# An antibody Fv against a fimbrial chaperone

The starting design was an antibody Fv directed at a fimbrial biogenesis chaperone from Enterobacteriaceae.

Target: RPTGLNMTLPEAVEKLHWQCHGNTLRAVNPTPLHISLTQLHINGQNVEADMVNPHGERTFTLSQQKVSHIDFNWVDDYGGTNAVNNVPISCY

Starting design: VH: EVQLVQSGAEVKKPGDSLKISCKGSGYTFTDSSIGWVRQKPGKGLEWMGIIVVDLSLTRYSPSSLGQVSISVDKSISTAYLQWSSLKASDTAMYYCARLGDPNPDATSSIYLEYWGQGTLVTVSS VL: QSVLTQPPSVSAAPGQKVTISCSGSNSNIGRHSVSWYQQLPETAPKLLIYENNKRASGIPDRFSGSKSGTSATLGITGLQTGDEADYYCGTLDYSSKSTVFGTGTKVTVL

A model of the two together, with the target as the first chain:
């Protein structure tokens, strides 16, 4: 996204948070920036990634095991990928 | 080990279409991104753009935007660079390269870790 | 277009040291890590240095990199005839949202 925003994409990714209920995992993006996720791994299993719209959310269907941590990459404005590992989550 | 094998040299005329390929092996193809670099005869390296393979998401350099198309076929671990209408100025060596793995301790770090052997494209009338 | 300036050539006798500068701006080197590539005659480029000063796998320690402000430097000690090549710096450029390379430096071993 062009200039005029005060928040950087790394800062937006830091505000991204995860919710898990049943077999549904939600990425919640409270920021005004698009966050493109890739290489989403849930208990080591690859899950098809997607973009999370500004002020929006995206759901992912889990293969059902109890999930305790996730790994993901996010795509920056240059097309590079940036790793975020061992993000703890709790599913209800 | 990681290898990127590109399609063979091409001799074309202005106005021809062309699609060149870059096949990755020795790693999980969707785990990384593929960049394209051009080198005109006697000149330096010029970035063309990148595809995030998992998302099929492209980013183009300003000079390449609208001039070429980058794509991927995940089922055969192959990235492509494509022209709808070649110009004589497209004569160059074209390299594909796999980006290095993301470093969780570094943000916005892009480097070209593995390179294909290059595809020479010659466009002349 | 390139926004990173390198000297066109440097030369030294075998065993000596050369340094190659790469000058940029706050939009590129000042914000982002620098990588260095070696291109031997008639071959594809090869990664030498990434993240400013880390050597790629298999690269001997006589190759070193550093960055200060908006400039980066590649150092080659113990110069050998096999080091005759073109060398390029590369980094991200915030203004163009793209990767940019340096203008290239030819190393000649006397």
């Amino acid at each position: 996204r062009p200039t005029g925003l005060n928040m950087t994409l790394p800062e937006a990714v830091e505000k991204l948070h995860w919710q898990c209920h049943g077999n549904t995992l939600r990425a919640v993006n409270p920021t005004p920036l698009h966050i493109s996720l890739t290489q989403l791994h849930i208990n080591g299993q690859n899950v098809e990634a997607d973009m999370v719209n500004p002020h929006g959310e995206r759901t992912f269907t889990l293969s059902q095991q109890k999930v305790s941590h996730i790994d993901f990459n996010w795509v920056d404005d240059y097309g590079g990928t940036n790793a975020v590992n061992n993000v703890p989550i709790s599913c209800y | 080990e990681v290898q990127l094998v590109q399609s063979g040299a091409e001799v074309k005329k202005p106005g021809d279409s062309l699609k060149i390929s870059c096949k990755g092996s020795g790693y999980t193809f969707t785990d990384s991104s593929i960049g394209w670099v051009r080198q005109k005869p006697g000149k330096g390296l010029e970035w063309m753009g990148i595809i995030v393979v998992d998302l099929s998401l492209t980013r183009y350099s300003p000079s390449s935007l609208g001039q070429v198309s980058i794509s991927v076929d995940k089922s055969i671990s192959t990235a492509y660079l494509q022209w709808s209408s070649l110009k004589a100025s497209d004569t160059a060596m074209y390299y594909c390269a796999r980006l290095g793995d993301p470093n969780p301790d570094a943000t916005s770090s892009i480097y070209l870790e593995y390179w294909g052997q290059g595809t020479l494209v010659t466009v002349s009338s | 277009q390139s926004v990173l300036t390198q000297p066109p050539s440097v030369s030294a006798a075998p065993g000596q040291k050369v340094t190659i500068s790469c000058s940029g701006s706050n939009s590129n080197i000042g914000r982002h890590s620098v990588s260095w590539y070696q291109q031997l005659p008639e071959t594809a480029p090869k990664l030498l240095i990434y993240e400013n000063n880390k050597r790629a796998s298999g690269i001997p320690d006589r190759f070193s990199g550093s960055k200060s402000g908006t400039s980066a430097t590649l150092g080659i000690t113990g110069l050998q005839t096999g080091d005759e090549a073109d060398y390029y710096c590369g980094t991200l450029d915030y203004s163009s949202k793209s990767t940019v390379f340096g203008t290239g430096t030819k190393v000649t071993v006397l």

Numbering runs sequentially along each chain. All structures, gains, losses and ties below were computed, not measured.

The Fv sat mainly on target residues V75 to A83. Heavy CDR-H3 followed the strand from G80 to A83, CDR-H2 covered T38, V75 and G79, and CDR-H1 reached Q39. Both chains surrounded target Y78, while light K97 formed a salt bridge with target D77. This design was the first incumbent.

## Mutant 1

Consider T to A at heavy position 107 with D to K at light 93, which worsened predicted binding. The original residues only grazed target N82 and Y78, respectively. The mutant had no reliable pose, and such marginal contacts did not explain the loss.

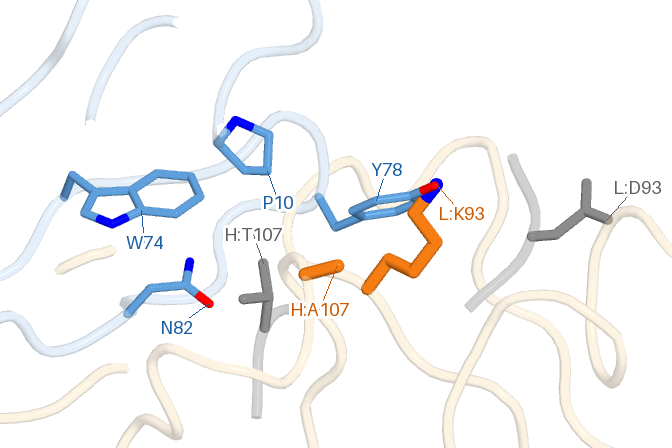
Heavy T107A and light D93K overlaid on the earlier pose near target Y78 and N82, with old side chains gray, new ones orange and target residues blue. The close-ups each come from a single predicted structure, whose polar contacts are dashed; the description keeps to bonds found in a majority of the models.

## Mutant 2

The binder carrying L to P at heavy 99 and P to T at heavy 102 fell far below the incumbent in predicted binding. Heavy P102 had rested against target T81, N82 and A83, while L99 skimmed G80. No pose could be trusted; moving a rigid proline may have reshaped CDR-H3.

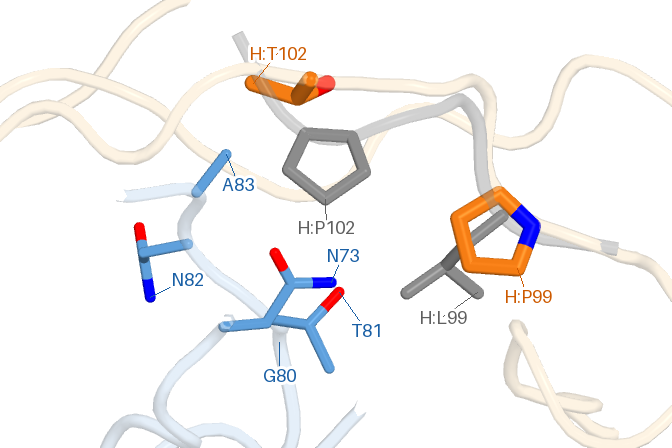
Heavy L99P and P102T overlaid on the earlier pose near target G80 to A83.

## Mutant 3

Mutating V to S at heavy 52 and R to T at heavy 59 severely compromised predicted affinity. These CDR-H2 residues had covered target V75, G79 and Y78. The mutant's placement was uncertain, but smaller hydroxyl-bearing side chains plausibly left that surface uncovered.

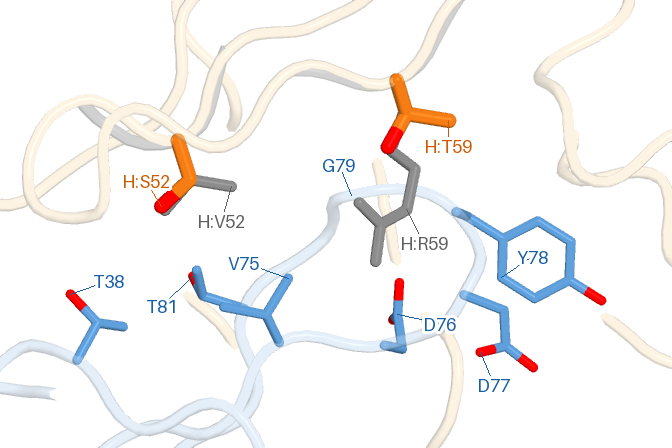
Heavy V52S and R59T overlaid on the earlier pose near target V75, Y78 and G79.

## Mutant 4

Between the incumbent and a mutant with S to R at heavy 108 and L to Y at light 92, predictions strongly favored the incumbent. Heavy S108 had hydrogen-bonded through its backbone to target N82, and light L92 had touched Y78. The larger replacements may have crowded the site, though no dependable pose emerged.

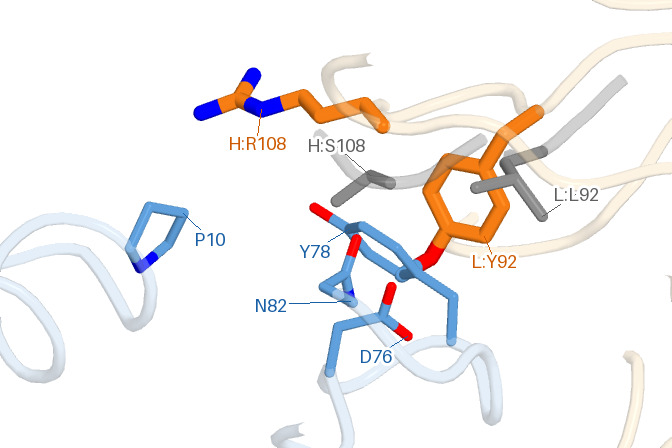
Heavy S108R and light L92Y near target Y78 and N82.

## Mutant 5

Consider P to H at heavy 102, I to L at heavy 110 and Y to V at light 94, which lowered predicted affinity. Heavy I110 had lain against target Y78 and G80, and light Y94 had brushed Y78. The pose was unresolved, but losing the fit of heavy P102 along the target strand was again a possible cause.

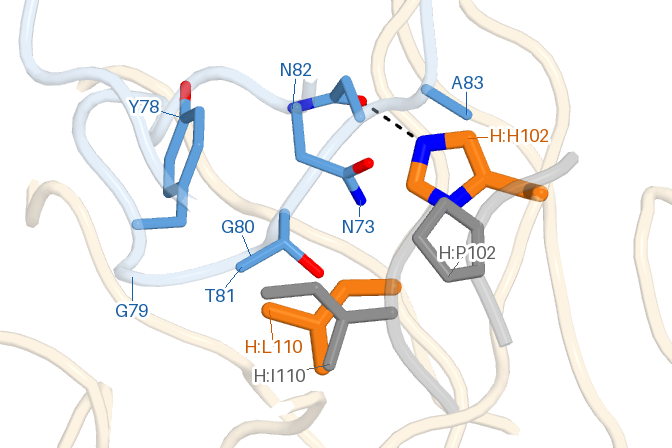
Heavy P102H and I110L near target Y78, G80 and T81 to A83.

## Mutant 6

With P to L at heavy 104, Y to F at light 94 and K to M at light 97, the binder greatly underperformed the incumbent in predicted binding. Heavy P104 had contacted target A83, and neutral methionine could not preserve the salt bridge to D77. Without a credible pose, the cause remained open.

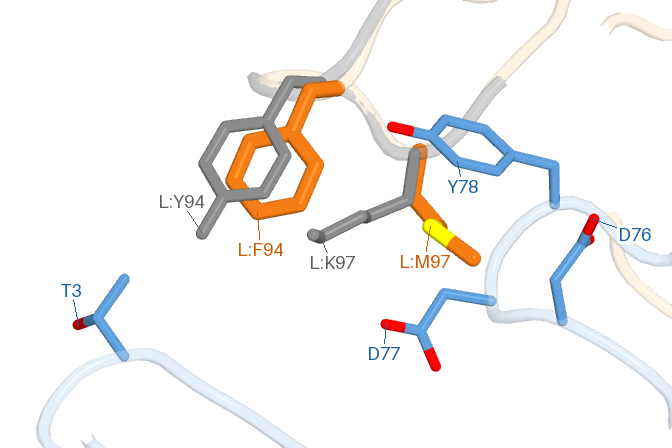
Light K97M and Y94F overlaid on the earlier pose near target D77 and Y78.

## Mutant 7

Mutating A to G at heavy 106 and H to F at light 32 boosted predicted affinity. Light F32 gave up the histidine's hydrogen bond to target Y78 but still packed against it. Heavy P104 lost its packing on target A83, while heavy N103 gained backbone-to-backbone hydrogen bonds with T81 and A83. Glycine's flexibility perhaps let CDR-H3 align with the strand. This mutant became the incumbent.

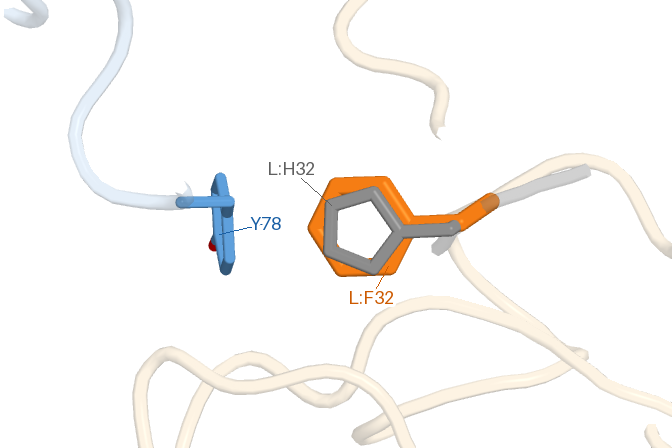
Light H32F beside target Y78.

## Mutant 8

Of the incumbent and a mutant with N to T at heavy 103 and Y to W at light 94, the incumbent was by far the better predicted binder. No reliable pose remained. Branched threonine may have disturbed the backbone pairing with target T81 and A83, or tryptophan may have crowded Y78.

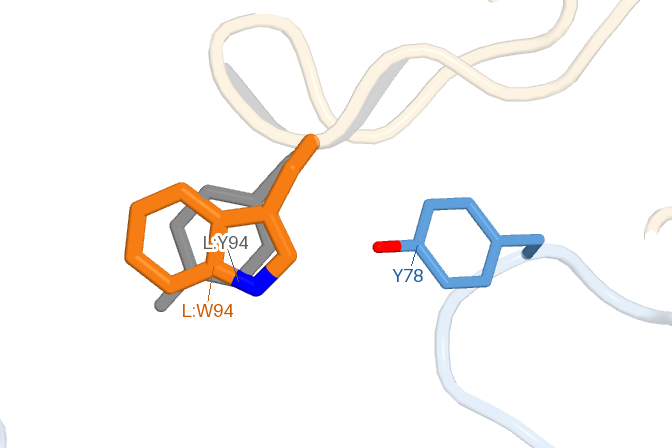
Light Y94W overlaid on the earlier pose near target Y78.

## Mutant 9

Consider N to Q at heavy 103 with P to T at heavy 104, which greatly improved predicted binding. Heavy Q103 kept the strand pairing, and the backbones of heavy T104, D105 and G106 gained hydrogen bonds to target N82. Removing proline frees a backbone NH and may have let the loop settle around that asparagine. Heavy R59 also reached the backbone of target D76. These mutations were carried forward.

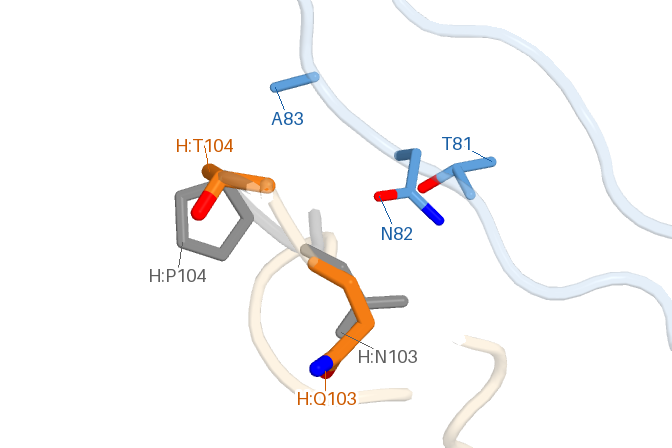
Heavy N103Q and P104T beside target T81, N82 and A83.

## Mutant 10

The binder carrying I to V at heavy 50, L to A at heavy 55 and D to E at light 93 outperformed the incumbent in predicted binding. Heavy V50 still covered target G79, now joined by heavy R59, while A55 largely withdrew from T38 and light E93 stayed peripheral. Heavy D31 lost target Q39. The contacts did not clearly explain the gain, but this became the incumbent.

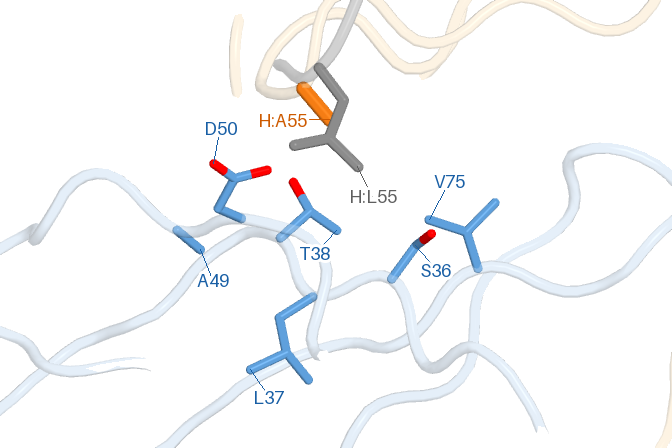
Heavy L55A near target L37 and T38.

## Mutant 11

Mutating T to V at heavy 30 and D to Y at heavy 105 sharply reduced predicted affinity. Heavy V30 kept the backbone hydrogen bond to target Q39. Heavy Y105 made no lasting contact, however, and heavy positions 105 to 107 lost their bonds to target N82, suggesting a disrupted loop conformation.

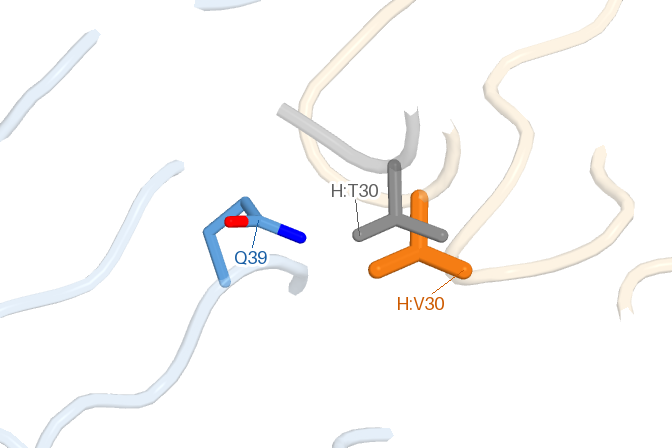
Heavy T30V beside target Q39.

## Mutant 12

Between the incumbent and a mutant with V to F at heavy 52 and L to D at light 92, the incumbent led by a wide predicted margin. The mutant could not be placed confidently. Phenylalanine may have been too large against target V75, and aspartate a poor substitute for leucine against the Y78 ring.

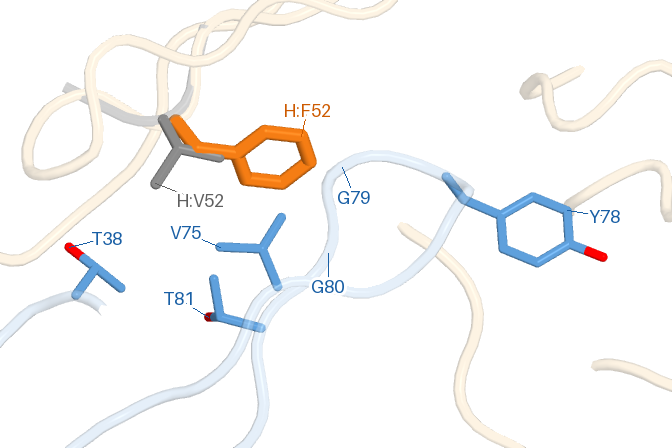
Heavy V52F overlaid on the earlier pose near target V75 and G79.

## Mutant 13

Consider Q to N at heavy 103 with Y to K at light 94, which weakened predicted binding. Strand pairing survived, light 94 stayed marginal, and light K97 regained its salt bridge to target D77. Yet heavy D105 and T107 lost their bonds to target N82, which apparently mattered more.

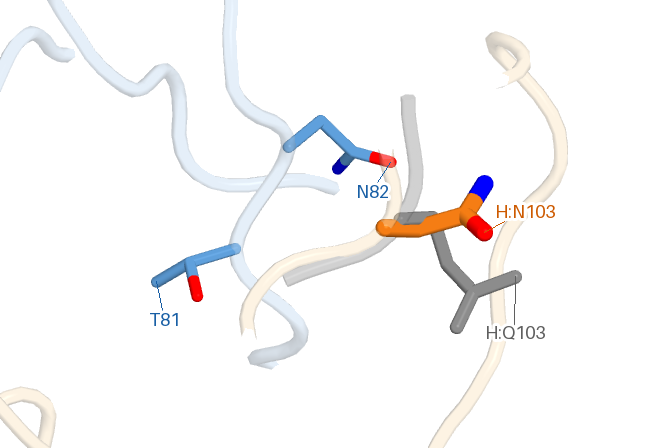
Heavy Q103N beside target T81 and N82.

## Mutant 14

With S to T at heavy 33, V to T at heavy 50 and L to V at heavy 57, the binder roughly matched the incumbent in predicted binding. Heavy V57 still met target V75, while T33 and T50 only brushed G79 and its neighbors. These modest changes seemed tolerated, but the incumbent stayed.

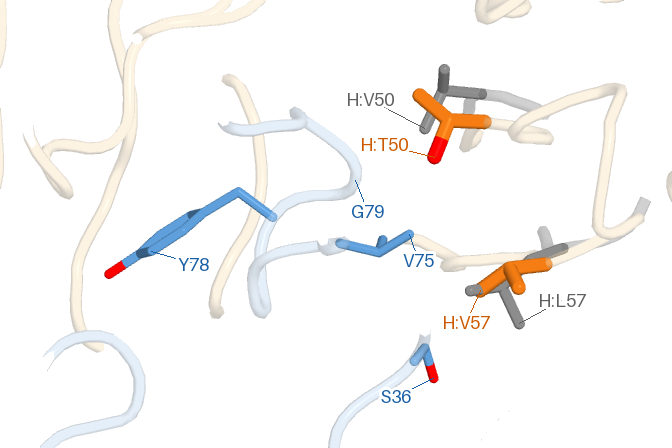
Heavy V50T and L57V near target V75, Y78 and G79.

## Mutant 15

Mutating L to F at heavy 99, T to V at heavy 104 and L to I at light 92 cut predicted affinity steeply. Heavy L99 had lightly touched target G79, and T104 had grazed N82 and A83. The pose was uncertain; added bulk near G79 or altered branching against Y78 could have spoiled the fit.

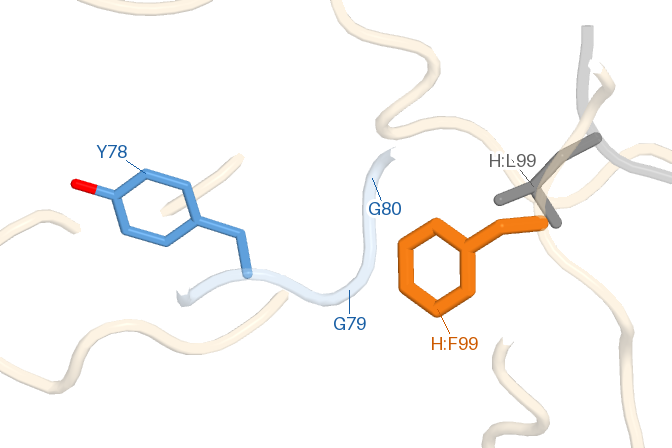
Heavy L99F overlaid on the earlier pose near target Y78, G79 and G80.

## What the target favored

The best design was mutant 10, which combined the mutations of mutants 7, 9 and 10. It had a confidently modelled interface and far better predicted binding than the start.

Final design: VH: EVQLVQSGAEVKKPGDSLKISCKGSGYTFTDSSIGWVRQKPGKGLEWMGVIVVDASLTRYSPSSLGQVSISVDKSISTAYLQWSSLKASDTAMYYCARLGDPQTDGTSSIYLEYWGQGTLVTVSS VL: QSVLTQPPSVSAAPGQKVTISCSGSNSNIGRFSVSWYQQLPETAPKLLIYENNKRASGIPDRFSGSKSGTSATLGITGLQTGDEADYYCGTLEYSSKSTVFGTGTKVTVL

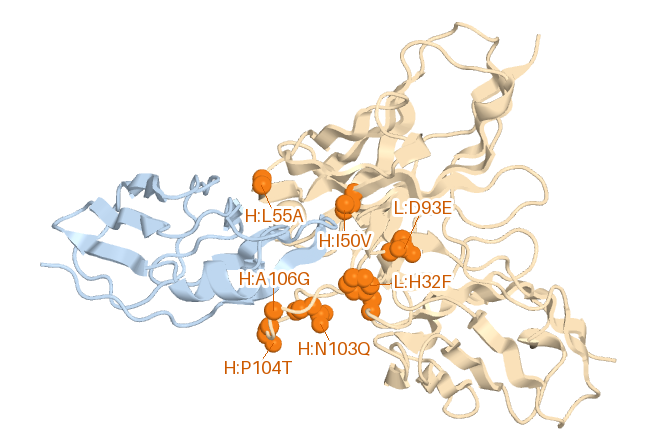
The final complex, with the target pale blue, the binder pale orange and side chains differing from the start as orange spheres.

The predictions favored a CDR-H3 whose backbone paired with target T81 and A83 and hydrogen-bonded to N82, achieved with heavy P102, Q103, T104, D105, G106 and T107. Target Y78 suited nonpolar neighbors in light F32, light L92 and heavy I110, with heavy R59 alongside bonding to the backbone of D76 and D77. Target V75 and G79 suited modest aliphatic side chains at heavy 50, 52 and 57, while heavy T30 and D54 held Q39.

The predictions disfavored bulky residues at heavy 52, 99, 105 and 108, and every tested replacement of heavy P102, light L92 or light Y94. Because mutations always came in groups, these preferences were inferences, with no single mutation isolated.